# Antibody Fv edits against an Actinomycetota fibronectin type-III protein

The starting design is an antibody Fv set against a fibronectin type-III domain-containing protein from Actinomycetota, possibly a single domain of it. All structures and outcomes here are computed, and none has been confirmed by experiment.

Target: MLVPPTKPTVALTKSRATISWQFPVGATTPSAFVIERKSGNAWVTVGEVAADKRTFATTVRALGGSAGKSVTVRVVATLGDQRAESPSTTARVPRR

Starting design: VH: DVQLKQSGPGLVQPSQSLSITCTVSGFSLSTSDVHWVRQSPGKGLEWLGVINYLGIAQYNAAFISRLTISKDNSKSQVFFKMNSLQANDTGIYYCGRQVLYNSIAYWGQGTSVTVSS VL: DIQMTQTTSSLSASLGDRVTISCRASQDVKKYLNWYQQKPDGTVKLLIYYANNLQSGVPSRFSGSGSGTDYSLTISNLEQEDIATYFCQQYHLDPETFGGGTKLEIK

Predicted starting complex, target first:
Amino acid sequence: MLVPPTKPTVALTKSRATISWQFPVGATTPSAFVIERKSGNAWVTVGEVAADKRTFATTVRALGGSAGKSVTVRVVATLGDQRAESPSTTARVPRR
Amino acid sequence: DVQLKQSGPGLVQPSQSLSITCTVSGFSLSTSDVHWVRQSPGKGLEWLGVINYLGIAQYNAAFISRLTISKDNSKSQVFFKMNSLQANDTGIYYCGRQVLYNSIAYWGQGTSVTVSS
Amino acid sequence: DIQMTQTTSSLSASLGDRVTISCRASQDVKKYLNWYQQKPDGTVKLLIYYANNLQSGVPSRFSGSGSGTDYSLTISNLEQEDIATYFCQQYHLDPETFGGGTKLEIK
Repeated sequence: MLVPPTKPTVALTKSRATISWQFPVGATTPSAFVIERKSGNAWVTVGEVAADKRTFATTVRALGGSAGKSVTVRVVATLGDQRAESPSTTARVPRR
Repeated sequence: DVQLKQSGPGLVQPSQSLSITCTVSGFSLSTSDVHWVRQSPGKGLEWLGVINYLGIAQYNAAFISRLTISKDNSKSQVFFKMNSLQANDTGIYYCGRQVLYNSIAYWGQGTSVTVSS
Repeated sequence: DIQMTQTTSSLSASLGDRVTISCRASQDVKKYLNWYQQKPDGTVKLLIYYANNLQSGVPSRFSGSGSGTDYSLTISNLEQEDIATYFCQQYHLDPETFGGGTKLEIK
């Protein structure tokens, strides 16, 4: 059974974002990790990385963020039709 | 044998800064995330933040303006610094090692902090 | 913020009893919930992770259950060493939050 990634850590500058997570050793290997951001009540895909990756670099704008506002993200392990969603992380974008 | 040993002052004057060092053994800071949690009579347990295995910190928004978490992997130490303490910051401050599922399986002994009025 | 409520703040039971401690979330936490034991000396230990998984080294008389907003910790066959305060913790949405605790005493 596919297990979720850990709650991601989000490092933000005014313009850049790095999202990092872990995945249990010995658990069923996913085919990919999908990075999603919250938009209203929905989740929008920001990117996808191979199963051996534990970080994803993007921009504050790609996460729907701007100075002084918060962004909410999660990481999803996928395998065929299975999805296992991490808990979400909310981080505040730095002001100037 | 996993251990987290905490040091730091027990008595702090209002408006001063709190510094706590969490020294770990039995695991590597380069592969493990460390959380900070405090316990106070009025608020119970509060999550303060985490520093991940890459050295990236994430903070509870209520504390982000005055809290810094950092580490030195080579010394096996995690550093907690919180500025501008007031009486309601009195409590016991813990560091803890995360394992699977954001669970804090190993806790330090706690640092009792009293902010005198 | 997600509020975690443990409505029973203290509980007395007899050795050998089965005890259930409840934890209610103000919104769905999707089983992203852990249980902790804090002994009177302040020592804290993880019991249950992801709602119903027993942590290594924890006695099998401890079990977790629940989904959505309602979660429970059950201690079967209560022992003297189980005198402690028990806390739930959600990590579904930031900030992570804890229940107010349930203090268990043996009569």

Numbering is sequential along each chain. Binder residues are marked VH or VL, and all others are the target's.

CDR-H2 lies across strand residues Thr9 to Ala11 and the stretch from Ser20 to Gln22, while CDR-H3 meets loop residues Pro4, Lys7 and Pro24. CDR-L1 and CDR-L3 follow Glu85 to Thr90, with VL Asp94 and VL Glu96 both forming salt bridges to Lys7. The starting design is the first lead, and each variant is built on and compared with the current lead.

## 1. VL D94F

The VL D94F variant is predicted to engage the target far less strongly than the current lead. In CDR-L3, VL Asp94 pairs with Lys7, rests against Thr89 and hydrogen-bonds to the Thr90 backbone. Phenylalanine is bulky and can make neither polar interaction, which may be why no reliable binding arrangement emerges.

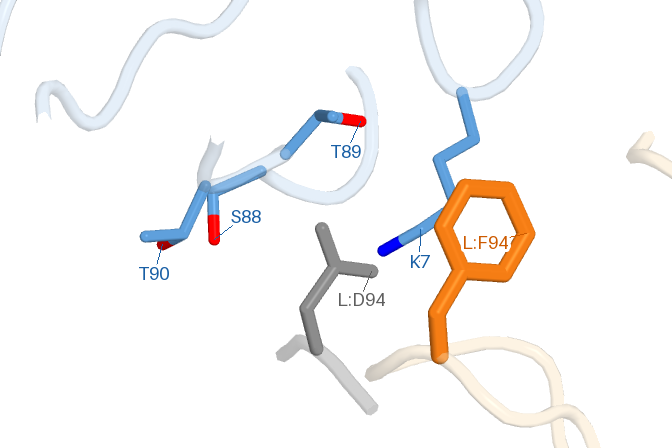
VL D94F beside target Lys7, Thr89 and Thr90, with the old side chain gray, the new one orange and target residues blue. Only one of the repeated predictions is pictured each time, with dashes for its possible hydrogen bonds; the text counts only contacts that most of the models share.

## 2. VL D94N

What VL D94N does to predicted binding is reduce it sharply. Asparagine keeps roughly the size of aspartate and can still hydrogen-bond, yet the complex again cannot be placed with confidence. This suggests that the negative charge facing Lys7 matters.

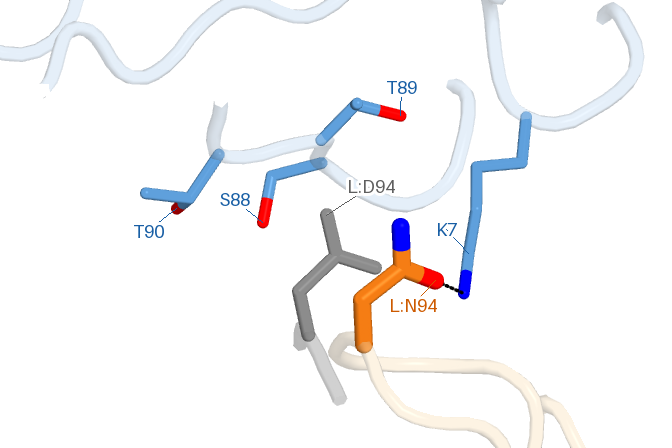
VL D94N with target Lys7 and Ser88 to Thr90.

## 3. VL Y32A

With VL Y32A in place, the target is modelled as less well engaged than by the current lead. In CDR-L1, VL Tyr32 covers Ser86 and Pro87 and hydrogen-bonds to the Glu85 backbone, whereas alanine only grazes Pro87. VL Tyr50 picks up Pro4, but hydrogen bonds from VH Tyr53 to Trp21 and from VL His92 to Ser88 disappear. The ring, a natural partner for proline, probably helps seat the wider interface.

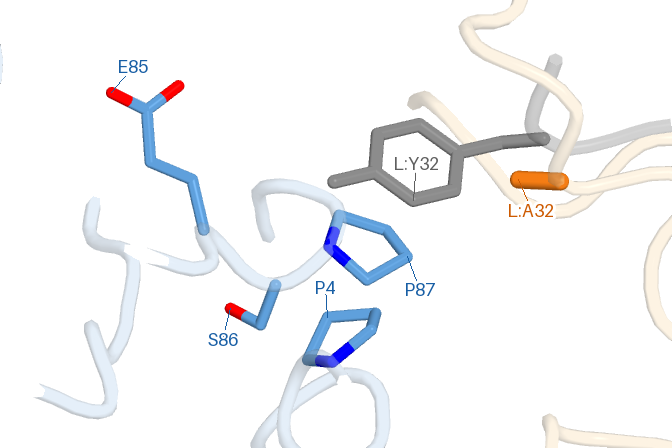
VL Y32A with target Pro4 and Glu85 to Pro87.

## 4. VL L93S

The VL L93S variant is expected to bind far more strongly than the current lead, and it takes over that role. VL Leu93 in CDR-L3 only brushes Lys7 and Ser88, and serine only brushes Ser88. VL Glu96 now packs against Lys7 in addition to its salt bridge. A small polar residue may let the loop settle around the lysine, though the contacts hardly explain so large a gain.

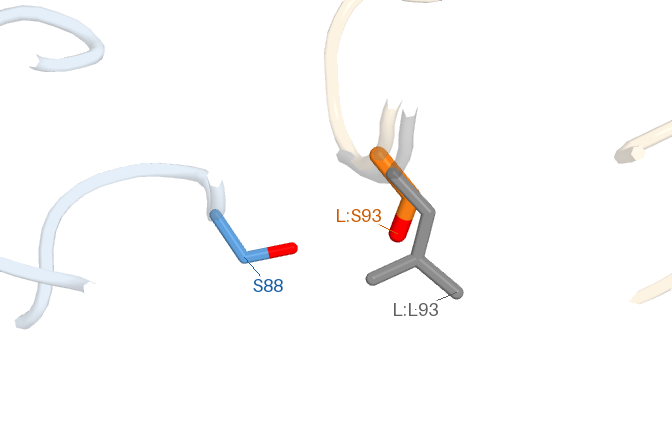
VL L93S with target Ser88.

## 5. VL D94N

Made alongside VL Ser93, the VL D94N variant is predicted to engage the target much less strongly than the current lead. The aspartate's links to Lys7, Thr89 and Thr90 again give way to an uncertain placement. The neighbouring serine does not appear to compensate for the missing charge.

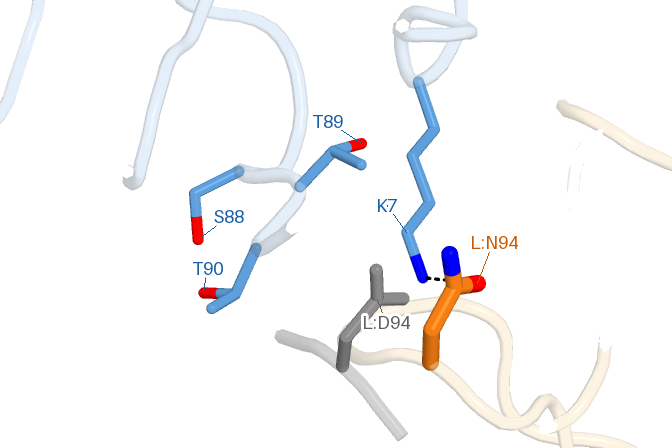
VL D94N with target Lys7, Ser88, Thr89 and Thr90.

## 6. VL D94E

The computed effect of VL D94E is a large drop in binding. Glutamate keeps the charge and adds a methylene, and still no dependable docking results. Charge alone therefore seems insufficient: reaching both Lys7 and the Thr90 backbone probably calls for the shorter aspartate.

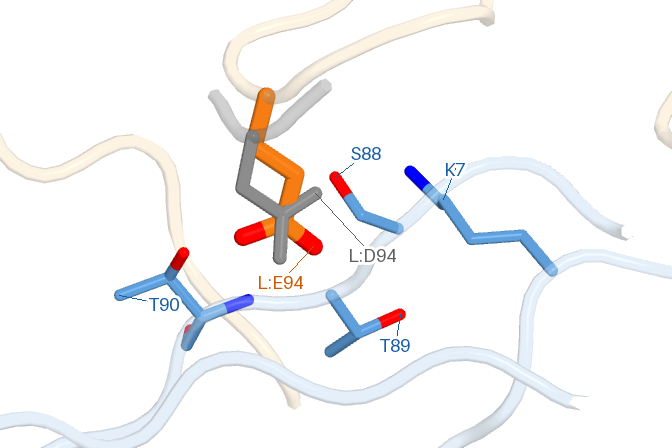
VL D94E with target Lys7 and Ser88 to Thr90.

## 7. VH Y101M and VL S93M

With VH Y101M and VL S93M in place, the target is predicted to be engaged about as well as by the current lead. In CDR-H3, VH Tyr101 now only skims Val3, and its methionine replacement lies against Pro4. VL Met93, like serine, makes glancing contact with Ser88. The edits could offset each other, but the result cautions against assuming that VL position 93 must be small. Neither is kept.

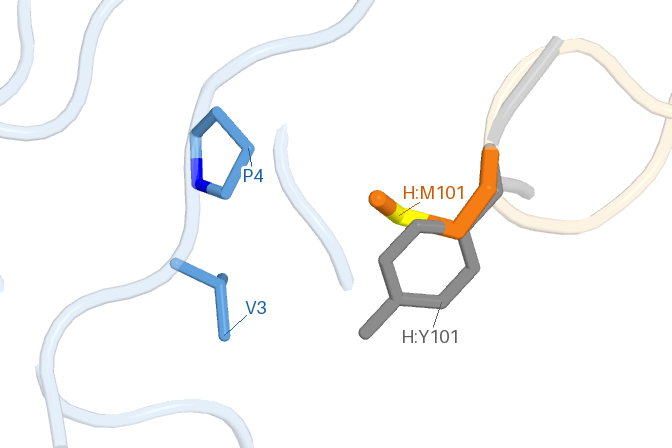
VH Y101M with target Val3 and Pro4.

## 8. VH N52Q

The VH N52Q variant is expected to bind less strongly than the current lead. In CDR-H2, VH Asn52 sits against Thr9 and hydrogen-bonds to Ser20, while glutamine retains only the Thr9 contact. The binder shifts, gaining contacts with Pro4, Ala91 and Arg92, but VH Tyr53 lets go of Trp21 and Gln22, and VH Ile56 leaves Thr9. The longer amide seems to fit this spacing poorly.

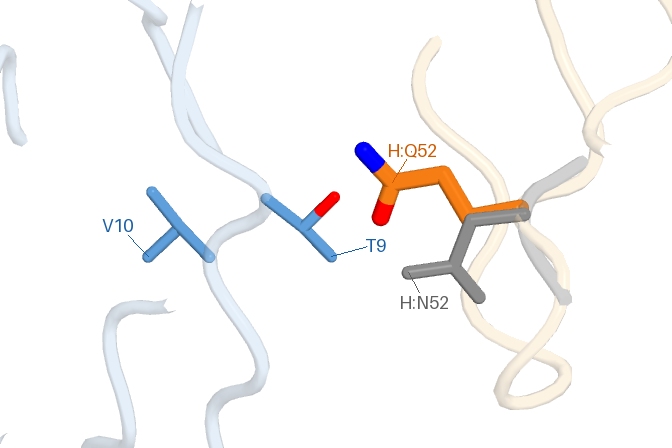
VH N52Q with target Thr9 and Val10, the old binder overlaid on the new pose.

## 9. VL D94N and VL E96F

The variant combining VL D94N and VL E96F is modelled as engaging the target far less strongly than the current lead. Both acidic partners of Lys7 are removed, and no trustworthy pose is found. VL D94N does as much alone, so the phenylalanine's contribution cannot be judged.

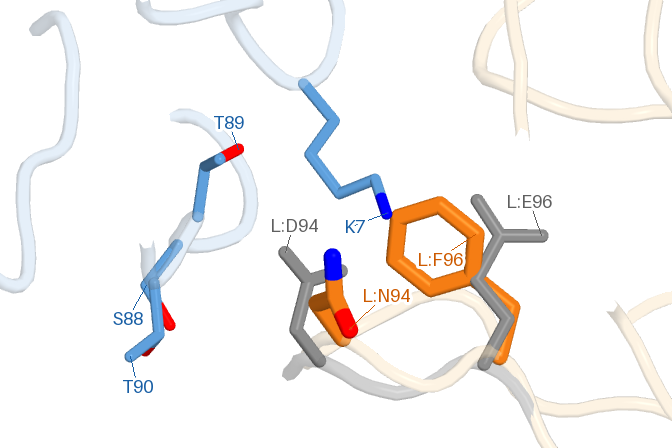
VL D94N and VL E96F with target Lys7 and Ser88 to Thr90, the variant overlaid on the earlier design's pose.

## 10. VH N102D and VL E96A

Together, VH N102D and VL E96A reduce predicted binding relative to the current lead. Like the asparagine it replaces in CDR-H3, VH Asp102 packs against Lys7 and hydrogen-bonds to its backbone, and it also reaches Thr6. VL Ala96 gives up the salt bridge and keeps no lasting contact. The new acid forms no replacement bridge, a plausible reason for the decline, though neither edit is tested alone.

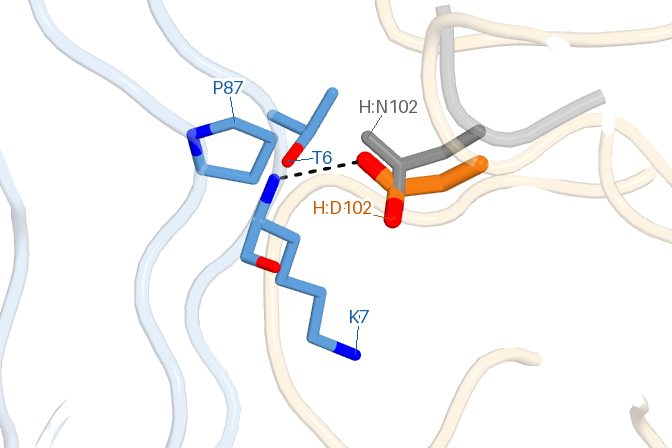
VH N102D with target Thr6, Lys7 and Pro87.

## 11. VH N52R and VH Y53W

With VH N52R and VH Y53W in place, computed engagement is worse than for the current lead. Arginine trades the Ser20 hydrogen bond for bonds to Thr9 and the backbone of Lys7 and Pro8. Tryptophan covers Ser20 and Gln22 but lacks the tyrosine's bond to the Trp21 backbone. VH Tyr101 gains a bond to Pro4, while VH Gln58 loses Val10, Thr89 and Thr90. The larger pair apparently disturbs more of CDR-H2 than its new contacts repay.

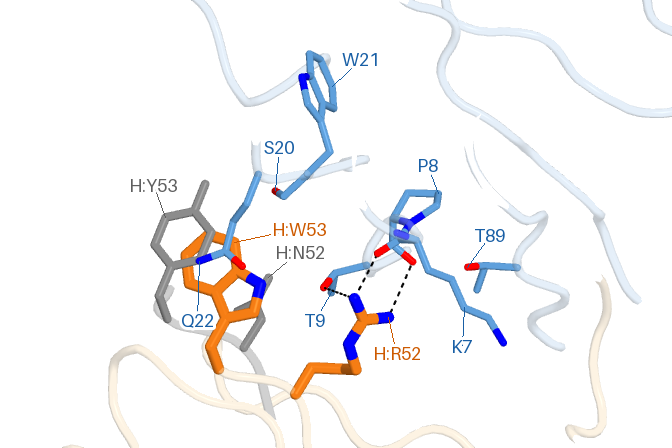
VH N52R and VH Y53W with target Lys7 to Thr9, Ser20 to Gln22, and Thr89.

## 12. VH Y53D

The VH Y53D variant is predicted to bind less strongly than the current lead. Tyrosine reaches the Trp21 backbone and lies against Gln22, whereas the short, charged aspartate holds no persistent contact. VL Tyr32 gains Pro4, but VH Asn52 loses Ser20, VH Ile56 loses Thr9 and VH Gln58 loses Thr89. The tyrosine probably steadies its CDR-H2 neighbours.

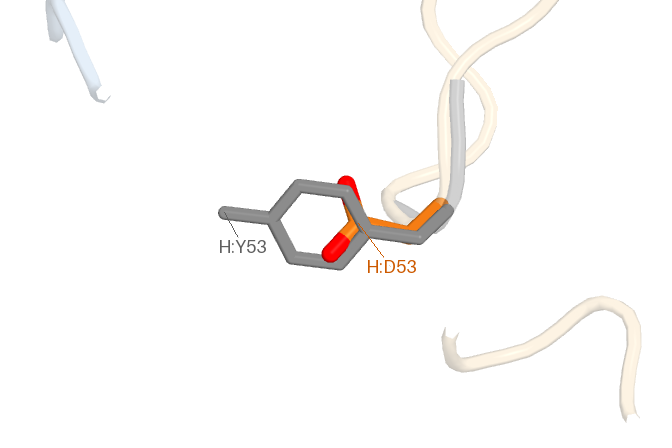
VH Y53D with the old binder overlaid on the new pose and no target residue near enough to draw.

## 13. VH L54I

The VH L54I variant is expected to engage the target less strongly than the current lead. Leucine and isoleucine both just graze Ser20 and Thr55, so the contacts offer no explanation. Branching closer to the backbone might suit the CDR-H2 loop less well.

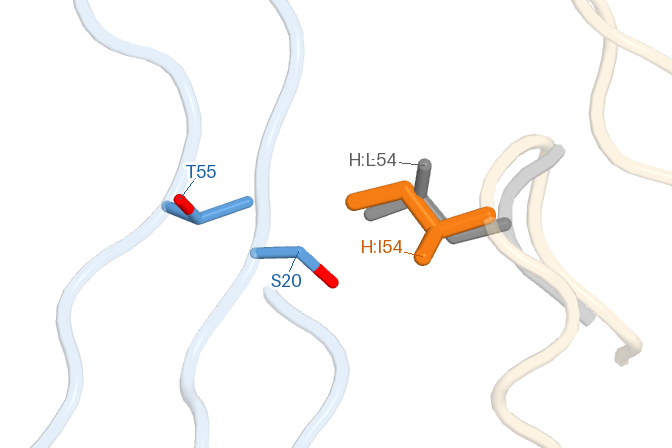
VH L54I with target Ser20 and Thr55.

## 14. VH Q58N and VL K30R

What VH Q58N and VL K30R do to predicted binding is improve it, and this variant becomes the current lead. The shorter VH Asn58 in CDR-H2 keeps the hydrogen bond to the Val10 backbone and packs against Thr9 and Val10, giving up Thr89 and Thr90. In CDR-L1, VL Arg30 forms a salt bridge with Glu85, which lysine only brushed, although it also approaches the like-charged Arg74. The gain could come from either edit or both.

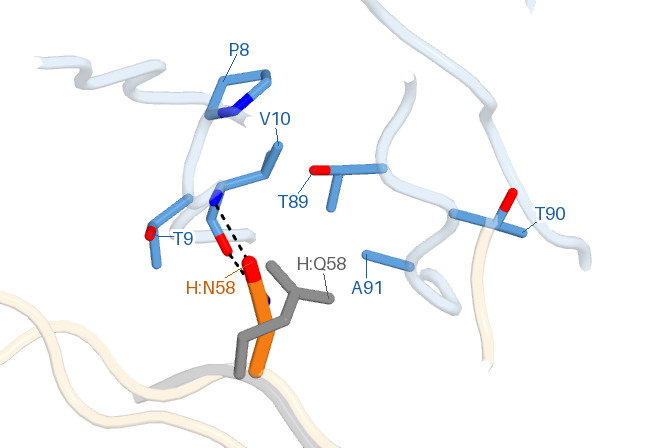
VH Q58N with target Pro8 to Val10 and Thr89 to Ala91.

## 15. VH V99N

With VH V99N in place, the target is predicted to be better engaged than by the current lead, so the edit is carried forward. Neither valine nor asparagine holds a contact from this CDR-H3 position. However, VH Leu100 gains Gln22, VH Tyr101 gains Pro24 and the VL His92 backbone makes a hydrogen bond to Ser88, while VH Asn102 stops packing against Lys7. The effect is probably indirect, through the loop's shape.

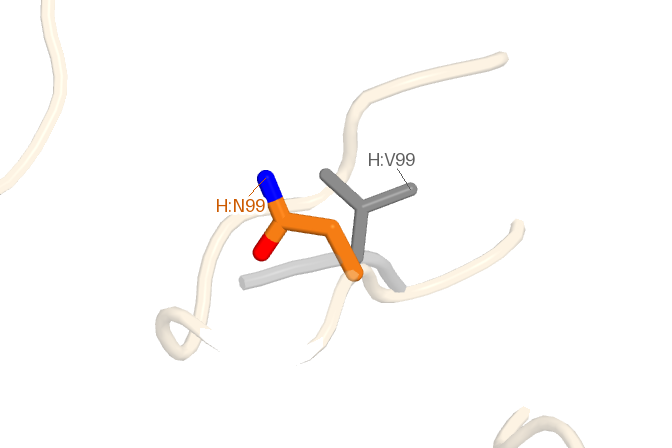
VH V99N, with no target residue near enough to draw.

## 16. VH Y101M and VL Y91K

The variant with VH Y101M and VL Y91K is expected to bind about as strongly as the current lead. Methionine takes over the tyrosine's contact with Pro24. In CDR-L3, VL Lys91 lies against Lys7 instead of Pro87, which VH Asn102 now covers. VH Asn102 also bonds to the Pro5 backbone, and VH Leu100 reaches Thr6. These exchanges appear to balance, and neither edit is kept.

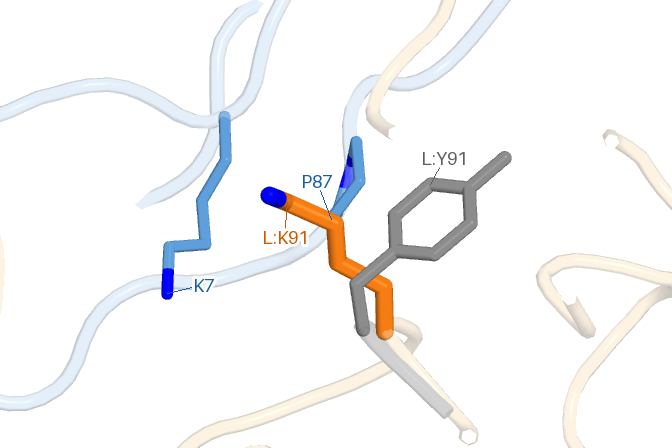
VL Y91K with target Lys7 and Pro87.

## The final design

The best design overall is variant 15, which carries VH Q58N, VH V99N, VL K30R and VL L93S. It is predicted to bind far better than the starting design, with a confidently modelled interface.

Final design: VH: DVQLKQSGPGLVQPSQSLSITCTVSGFSLSTSDVHWVRQSPGKGLEWLGVINYLGIANYNAAFISRLTISKDNSKSQVFFKMNSLQANDTGIYYCGRQNLYNSIAYWGQGTSVTVSS VL: DIQMTQTTSSLSASLGDRVTISCRASQDVRKYLNWYQQKPDGTVKLLIYYANNLQSGVPSRFSGSGSGTDYSLTISNLEQEDIATYFCQQYHSDPETFGGGTKLEIK

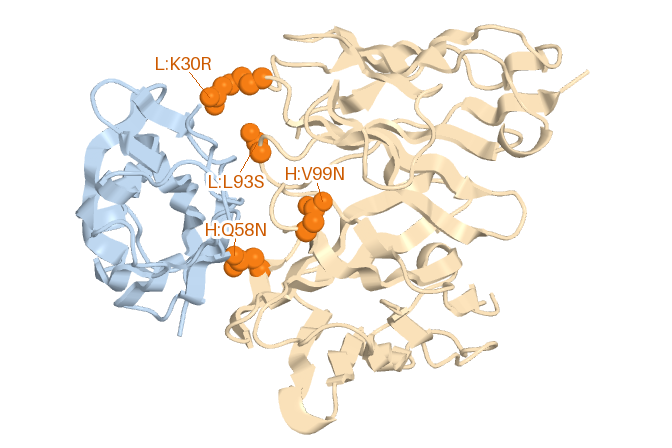
The whole final complex, with the target pale blue, the binder pale orange and side chains that differ from the start as orange spheres.

## What this target wants

Above all, the predictions favor VL Asp94, a short acid joining Lys7 to the Thr90 backbone. VL Glu96 is Lys7's other partner and seems worth keeping, although it is never edited alone. The modelled interface also rests on VL Tyr32 over Ser86 and Pro87, the short amide of VH Asn52 between Thr9 and Ser20, and VH Tyr53 against Trp21 and Gln22.

Around that core, the predictions favor serine over leucine at VL 93 and asparagine over valine at VH 99, despite little or no direct contact. They also favor VH Asn58 at Val10 together with VL Arg30 at Glu85. VH 101 and VL 91 look more tolerant, on the evidence of paired edits.

The predictions argue against neutralizing or lengthening VL Asp94, lengthening VH Asn52, or trading VL Tyr32 or VH Tyr53 for a small residue. Even the conservative VH L54I lowers computed binding, so similar chemistry is no guarantee of a similar fit.